The target is the arsenical resistance operon repressor from Bacillota.

Target sequence: MNNADLIFKALSDPIRLDILKKLYSADSVCVCELVDIFDLSQSKLSYHLKLLLSANLINKTSEGKWNFYSVNKNEISNILTYEAIKKLFL

Starting minibinder sequence: SPGARAQLHAQLRKQHNRFAALVKSFSKLAKERTGKKREKALSFAIAFLASMKDIIKELRENGFNDLADEKTVKYNEAAKALKEAEQ

Backbone model:
């Protein structure tokens, strides 16, 4: 099913693009690292991560009480050209 | 199942290694920072150190005592690095 509206909304914010860029360079990133890097409140960061998750652009795993996030590279490659990925996230 | 035990052993080892690296990273950041950013870095390092201890407890509860012994050494190293950063 087409979720283009969710993808467009997720990609239409510079903070979420920067989060994806950070995640694109790493295997997985703890939420604590994202809080540190982006200097956001936990609620603001959670809002952004929820939109990225809903668009299937990132994956979430839990290890104990900690959440780790990774980019869904296969899904992004299905949506964006390599040149767009390079400009935005590489 | 036989595979499930091996998977748990590997998972706990990887998780402990990741948390140890996070303690080290946030301890280093705390040494470089002041004020609120320093205190937040310390709080994350402290929380990850506590999580390393929880993993060691889980290793022992599952009978992975050799790995628990190995990781206790790593825990003590991380705790020492954090204590030095708190100075």
């Amino acid at each position: 099913m087409n979720n283009a509206d969710l993808i467009f909304k997720a990609l239409s914010d510079p903070i979420r693009l920067d989060i994806l860029k950070k995640l694109y360079s790493a295997d997985s990133v703890c939420v604590c690292e994202l809080v540190d890097i982006f200097d956001l409140s936990q609620s603001k960061l959670s809002y952004h991560l929820k939109l990225l998750l809903s668009a299937n652009l990132i994956n979430k795993t839990s290890e104990g009480k900690w959440n780790f996030y990774s980019v869904n590279k296969n899904e992004i490659s299905n949506i964006l050209t390599y040149e767009a990925i390079k400009k935005l996230f590489l | 199942s036989p595979g499930a035990r091996a998977q748990l052993h590997a998972q706990l080892r990887k998780q402990h290694n990741r948390f140890a690296a996070l303690v080290k990273s946030f301890s280093k950041l705390a040494k470089e920072r002041t004020g609120k950013k320093r205190e937040k870095a310390l709080s994350f390092a402290i929380a990850f150190l506590a999580s390393m201890k929880d993993i060691i407890k889980e290793l022992r509860e599952n009978g992975f005592n050799d790995l628990a012994d190995e990781k206790t050494v790593k825990y003590n190293e991380a705790a020492k690095a954090l204590k030095e950063a708190e100075q």

The structures and binding effects described here all come from computational prediction, and none has been measured.

## Design 1: Positions 18 and 47

What happens when the binder takes on Arg18Thr and Ala47Glu together? The design ranks lower than the starting sequence, which remains the baseline.

Arg18, on the binder's first helix, forms a salt bridge with the target's Glu63, hydrogen bonds to its Ser28 and rests against its Phe68. Ala47, on the second helix, touches target Trp66. Threonine lacks arginine's reach and charge, while glutamate brings a negative charge close to an aromatic ring. Either could be costly, but the variant has no reliable predicted pose, and the two effects can't be separated.

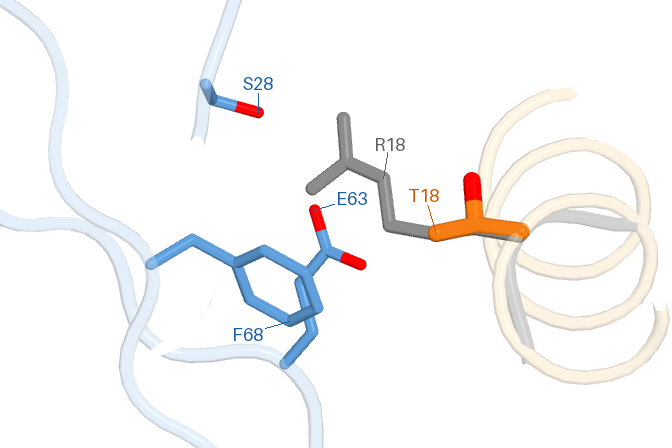
Arg18Thr, overlaid on the baseline pose, with the old side chain in gray, the new one in orange and target Ser28, Glu63 and Phe68 in blue. Here and below, any dashes link polar atoms that lie close in one sampled model; the discussion ignores those that don't recur across predictions.

## Design 2: Position 47

How does Ala47Phe fare on its own? It ranks far lower, so alanine stays.

Alanine's methyl group already reaches the target's Trp66. Phenylalanine might seem a natural partner for that tryptophan, yet no convincing complex emerges. A plausible reading is that a large, rigid ring has trouble fitting here.

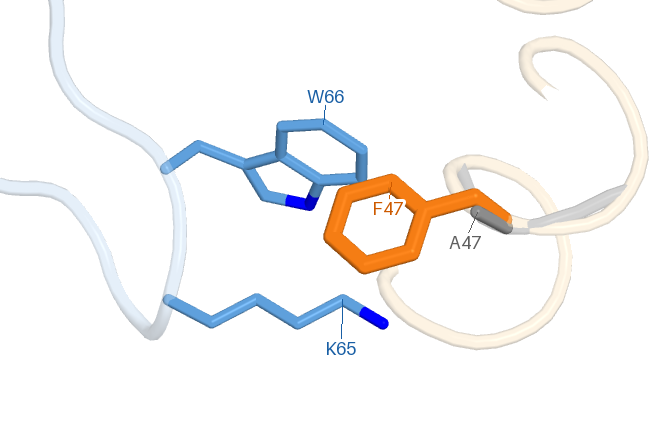
Ala47Phe, superimposed on the baseline pose beside target Lys65 and Trp66.

## Design 3: Position 22

What does Leu22Val do on the first helix? The result ranks lower than the baseline and is set aside.

Leu22 lies against the target's Glu33 and Phe68. Valine is also hydrophobic, but it is shorter and less comfortable in a helix. Its placement is uncertain, though it may simply fall short of the surface that leucine covers.

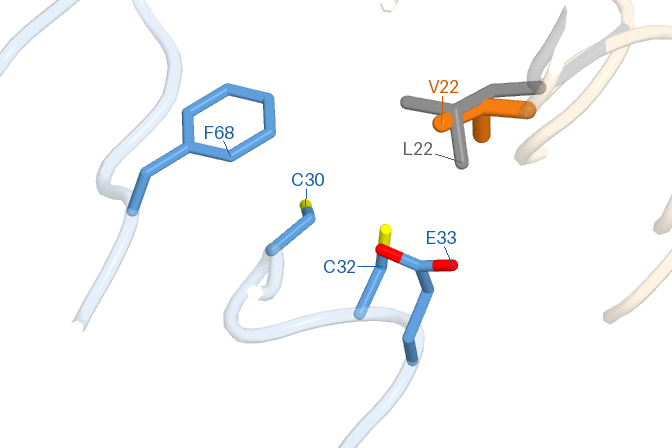
Leu22Val with target Cys30, Cys32, Glu33 and Phe68.

## Design 4: Position 26

One helical turn along, what is the effect of Phe26Val? This design ranks far lower, leaving the baseline unchanged.

The binder's Phe26 spreads across Cys32, Glu33 and Asp36 on a target helix. Even acidic residues offer carbon atoms for a ring to lean on. Valine probably covers too little of that patch, although the prediction is too unsure to show its contacts.

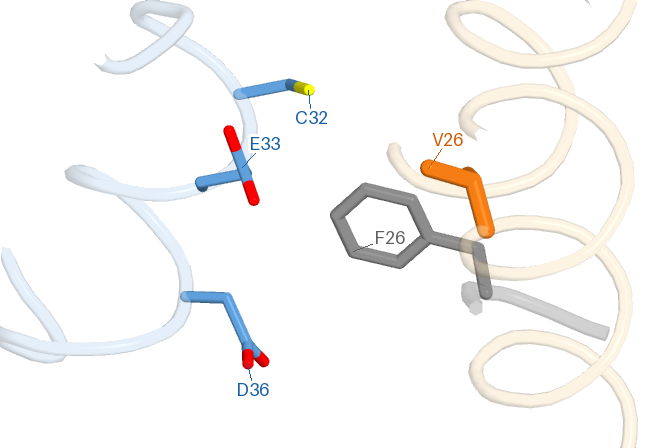
Phe26Val facing target Cys32, Glu33 and Asp36.

## Design 5: Position 48

Does the single hydroxyl added by Phe48Tyr matter? It does: the design ranks far lower and is dropped.

Phe48, on the second helix, sits against the target's Cys30, Cys32 and Trp66, a largely nonpolar cluster. The tyrosine version has no dependable binding pose. Its hydroxyl may crowd the site, or become buried without a hydrogen bond to replace those it makes with water.

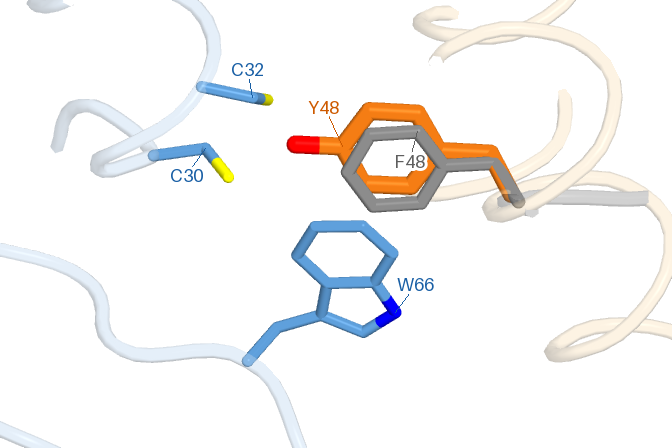
Phe48Tyr, placed on the baseline pose near target Cys30, Cys32 and Trp66.

## Design 6: Positions 19 and 33

Where does the pairing of Phe19Tyr and Arg33Asn land? It ranks far lower than the baseline, and neither substitution is kept.

Phe19, on the first helix, contacts the target's Glu63, Trp66 and Phe68. Arg33, in a binder loop, forms a salt bridge with target Asp36. Tyrosine adds a polar group among aromatic rings, and neutral asparagine cannot keep the salt bridge. With two changes and no trustworthy model of the complex, either or both could be responsible.

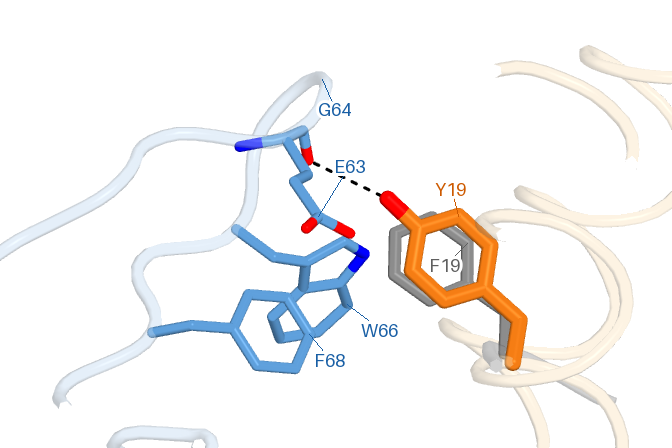
Phe19Tyr among target Glu63, Gly64, Trp66 and Phe68.

## Design 7: Position 18

How does Arg18Trp compare with the baseline? It ranks lower, and arginine keeps its place.

Tryptophan could in principle lie against the target's Phe68 as arginine does, but it has no positive charge for target Glu63 and may miss the hydrogen bond to target Ser28. The new contacts are unresolved. Still, this lone substitution suggests that arginine's polar interactions contribute something bulk can't replace.

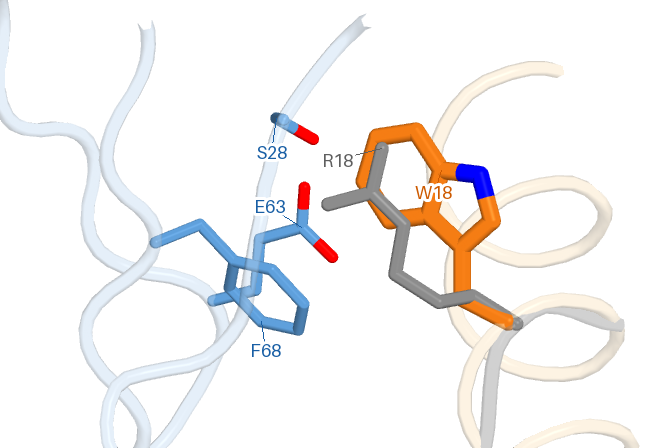
Arg18Trp, overlaid on the baseline pose with target Ser28, Glu63 and Phe68.

## Design 8: Positions 15 and 18

What about two tyrosines on the first helix, Gln15Tyr and Arg18Tyr? Together they rank lower, so the baseline holds.

Both original residues meet the target's Glu63, Gln15 through simple contact and Arg18 through its salt bridge. Where the tyrosines would sit is unclear. The result fits the other designs that remove Arg18, though the ring at position 15 may play a part.

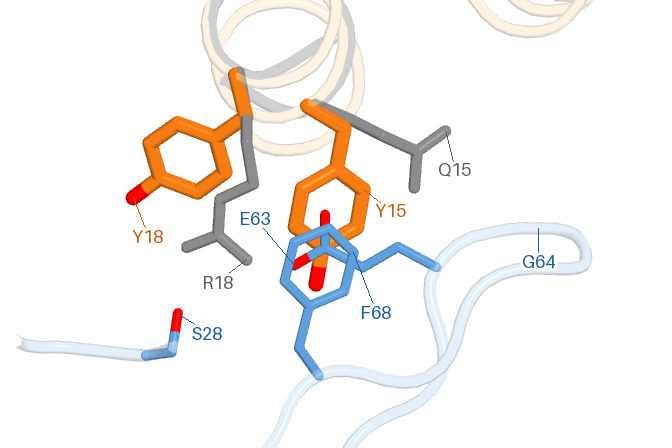
Gln15Tyr and Arg18Tyr, superimposed on the baseline pose near target Ser28, Glu63, Gly64 and Phe68.

## Design 9: Position 48

What comes of Phe48Leu on the second helix? The design ranks far higher and becomes the new baseline.

Phenylalanine touches the target's Cys30, Cys32 and Trp66, whereas leucine keeps only Trp66. Contacts appear elsewhere, however: binder Leu22 now reaches target Cys30, and binder Phe44 reaches target Trp66. The smaller side chain seems to let its neighbors settle onto the target. Crowding would also account for the result with tyrosine, which is larger than either. It pays to judge a substitution across the whole interface.

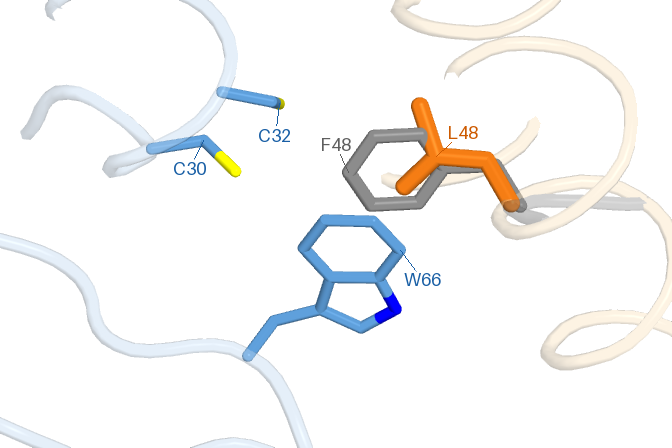
Phe48Leu next to target Cys30, Cys32 and Trp66.

## Design 10: Position 22

With Leu48 in place, what does Leu22Tyr change? The design ranks about the same, and the baseline keeps leucine.

Tyrosine preserves leucine's contacts with the target's Cys30, Glu33 and Phe68, and adds hydrogen bonds to Glu33 and the backbone of Cys30. Those bonds may only repay the cost of taking polar groups out of water. Alongside the valine result, this suggests that position 22 needs enough reach but accepts different shapes.

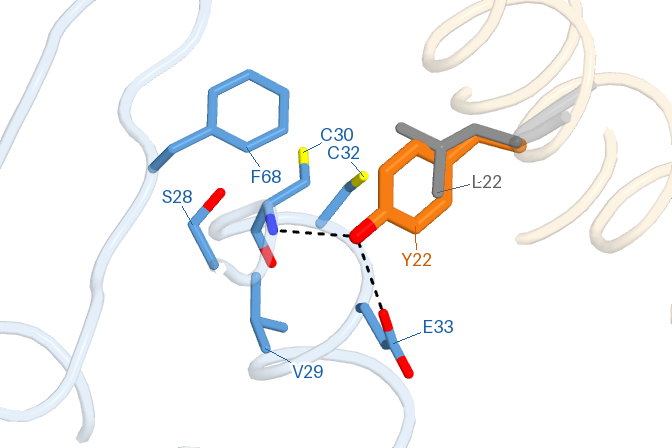
Leu22Tyr with target Ser28, Val29, Cys30, Cys32, Glu33 and Phe68.

## Design 11: Position 47

How does the binder respond to Ala47His? It ranks lower, and the substitution is left behind.

Histidine touches the target's Trp66 just as alanine does, so the contacts don't explain the drop. Given the phenylalanine result, a rigid ring may be an awkward shape for this spot on the second helix.

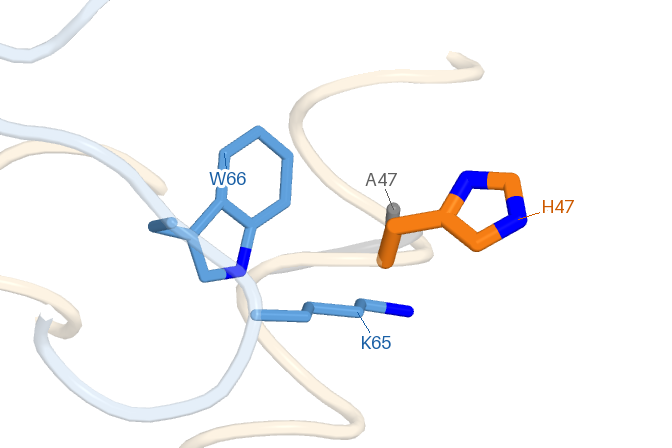
Ala47His beside target Lys65 and Trp66.

## Design 12: Position 26

Where does Phe26Thr place the design? Far lower than the baseline, which retains phenylalanine.

Threonine resembles valine in shape but carries a hydroxyl, and again the binder can't be placed with any certainty. Two small side chains of different polarity now give the same result. That points to the lost ring, with its broad coverage of target Cys32, Glu33 and Asp36, as the likely cause.

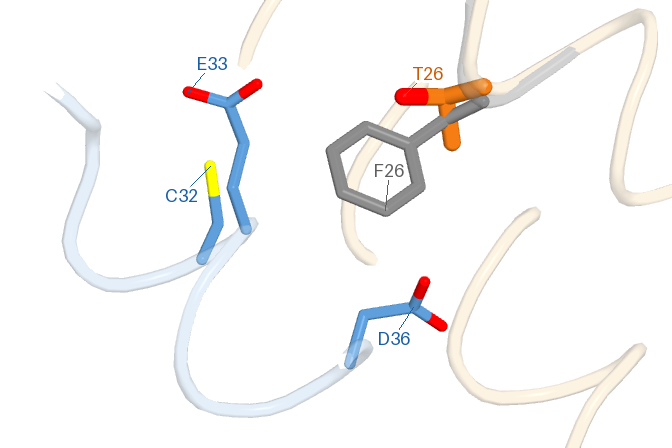
Phe26Thr, placed on the baseline pose against target Cys32, Glu33 and Asp36.

## Design 13: Position 15

What follows from Gln15Ser on the first helix? This design ranks higher, so Ser15 joins Leu48 in the baseline.

Glutamine rests against the target's Glu63 without a hydrogen bond. Serine keeps the contact and adds that bond. A hydroxyl is a good donor for glutamate, and a short side chain gives up little freedom when held in place, which may explain the gain.

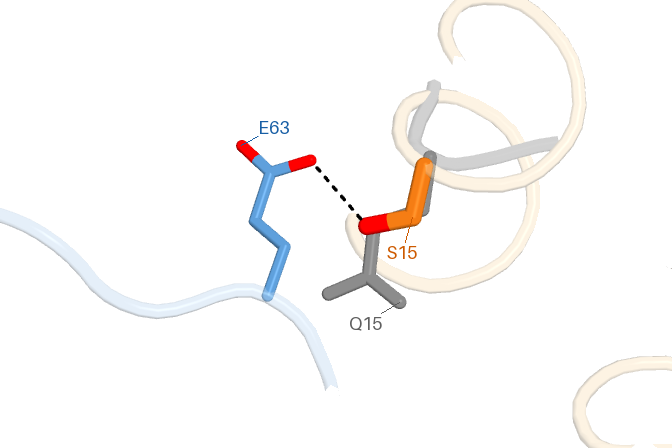
Gln15Ser and target Glu63.

## Design 14: Positions 40 and 47

How do Lys40Arg and Ala47Gln perform together on the second helix? The pair ranks higher, and both are carried forward.

Lys40 has no consistent partner on the target, but arginine lies against the target's Val35 and forms a salt bridge with its Asp39. Gln47 maintains alanine's contact with target Trp66, perhaps because a flexible chain can adjust where rings cannot. Arginine's new contacts are a tempting explanation, but neither substitution is tested alone, so the credit belongs to the pair.

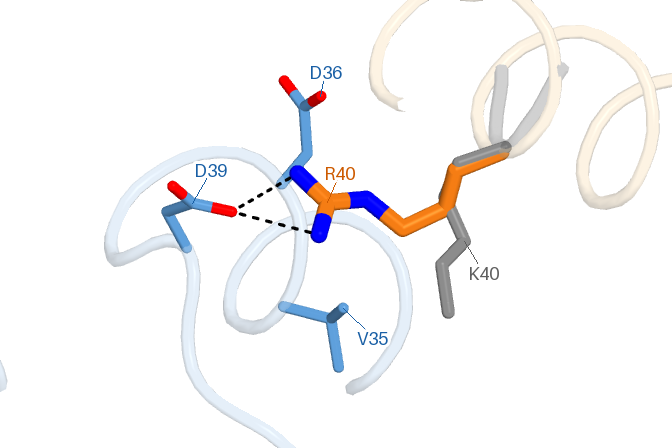
Lys40Arg near target Val35, Asp36 and Asp39.

## Design 15: Positions 11 and 37

What is the effect of combining Gln11Ile with Lys37Met? The design ranks far lower, and the baseline stands.

Gln11, on the first helix, only grazes the target's Glu63, and Lys37, on the second, just brushes its Asp39. Such slight contacts don't explain so large a fall, and the variant yields no clear pose. Hydrophobic side chains may be poorly suited to these acidic edges of the site.

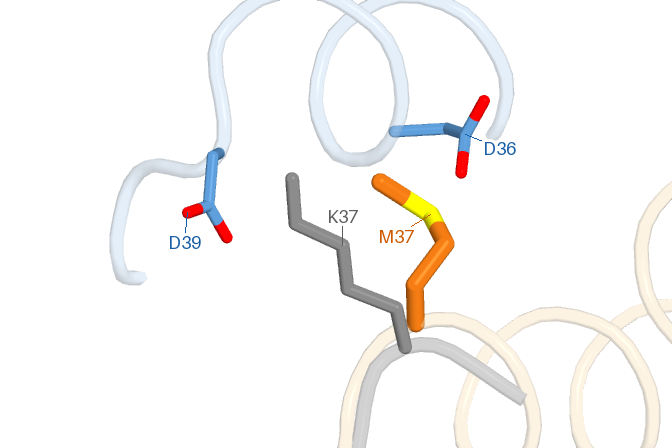
Lys37Met, overlaid on the baseline pose with target Asp36 and Asp39.

## Design 16: Positions 29 and 37

And Leu29Tyr with Lys37Gly? This combination also ranks far lower and is discarded.

Leu29, on the first helix, makes only glancing contact with target Asp36, as Lys37 does with target Asp39. The modelled complex is too doubtful to reveal a cause. Glycine may loosen the second helix, or tyrosine may disturb local packing. This design and the previous one both remove a positive charge near acidic target residues, but neither isolates that effect.

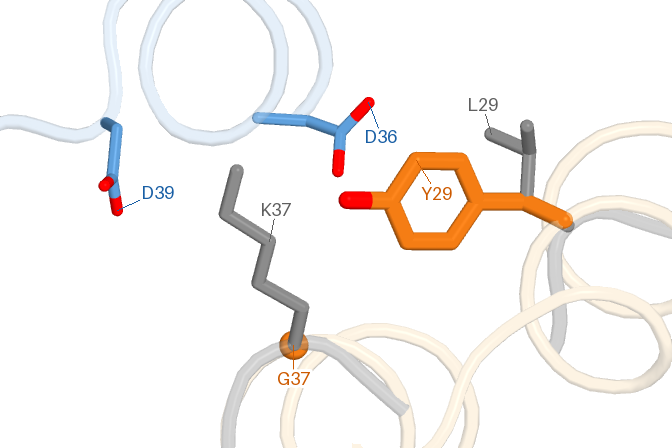
Leu29Tyr and Lys37Gly, superimposed on the baseline pose beside target Asp36 and Asp39.

## Design 17: Position 40

What does Arg40Tyr do to the design? It ranks far lower, so arginine remains.

Tyrosine finds no lasting contact with the target, giving up both the salt bridge to its Asp39 and the packing against its Val35. Since lysine makes neither contact consistently, the site appears to suit arginine's particular combination of length and a broad, charged tip.

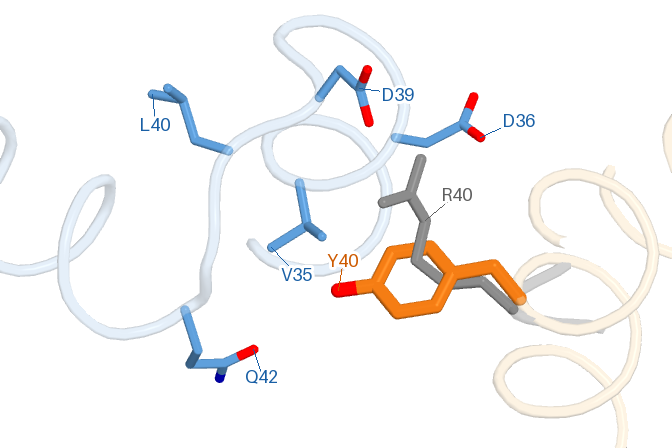
Arg40Tyr with target Val35, Asp36, Asp39, Leu40 and Gln42.

## What the predictions favor

Design 14 is the best overall. It carries Gln15Ser, Lys40Arg, Ala47Gln and Phe48Leu, ranks far higher than the start, and has a confidently predicted interface.

Final sequence: SPGARAQLHAQLRKSHNRFAALVKSFSKLAKERTGKKRERALSFAIQLLASMKDIIKELRENGFNDLADEKTVKYNEAAKALKEAEQ

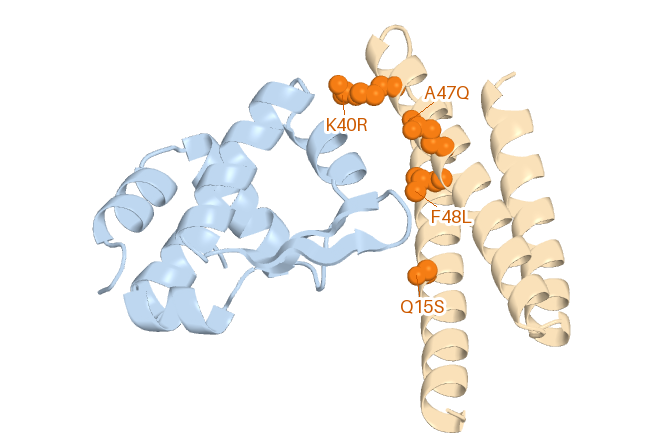
The final complex, with the target in pale blue, the binder in pale orange and the side chains that differ from the start as orange spheres.

The predictions favor a closely fitted hydrophobic center. Binder Phe19 meets the target's Trp66 and Phe68, Leu22 its Cys30 and Glu33, and Phe26 its Cys32 and Asp36. From the second helix, Phe44, Gln47 and Leu48 gather around target Trp66, while Ser51 hydrogen bonds to it. Phe44 and Ser51 are never varied, so their roles rest on the model alone. Among the residues tried, position 26 prefers phenylalanine, position 48 prefers leucine, and position 22 accepts leucine or tyrosine. Position 47 accommodates alanine or, alongside Arg40, glutamine.

Around that center, the favored design gives the target's acidic residues polar partners: Ser15 and Arg18 for Glu63, Arg33 for Asp36, and Arg40 for Asp39.

The predictions argue against rings at binder positions 47 and 48, short branched side chains at 22 and 26, and replacing Arg18 or Arg40. Designs that lose Arg33 or Lys37 also rank far lower, though always with a second substitution present, so keeping those positive charges is the cautious choice.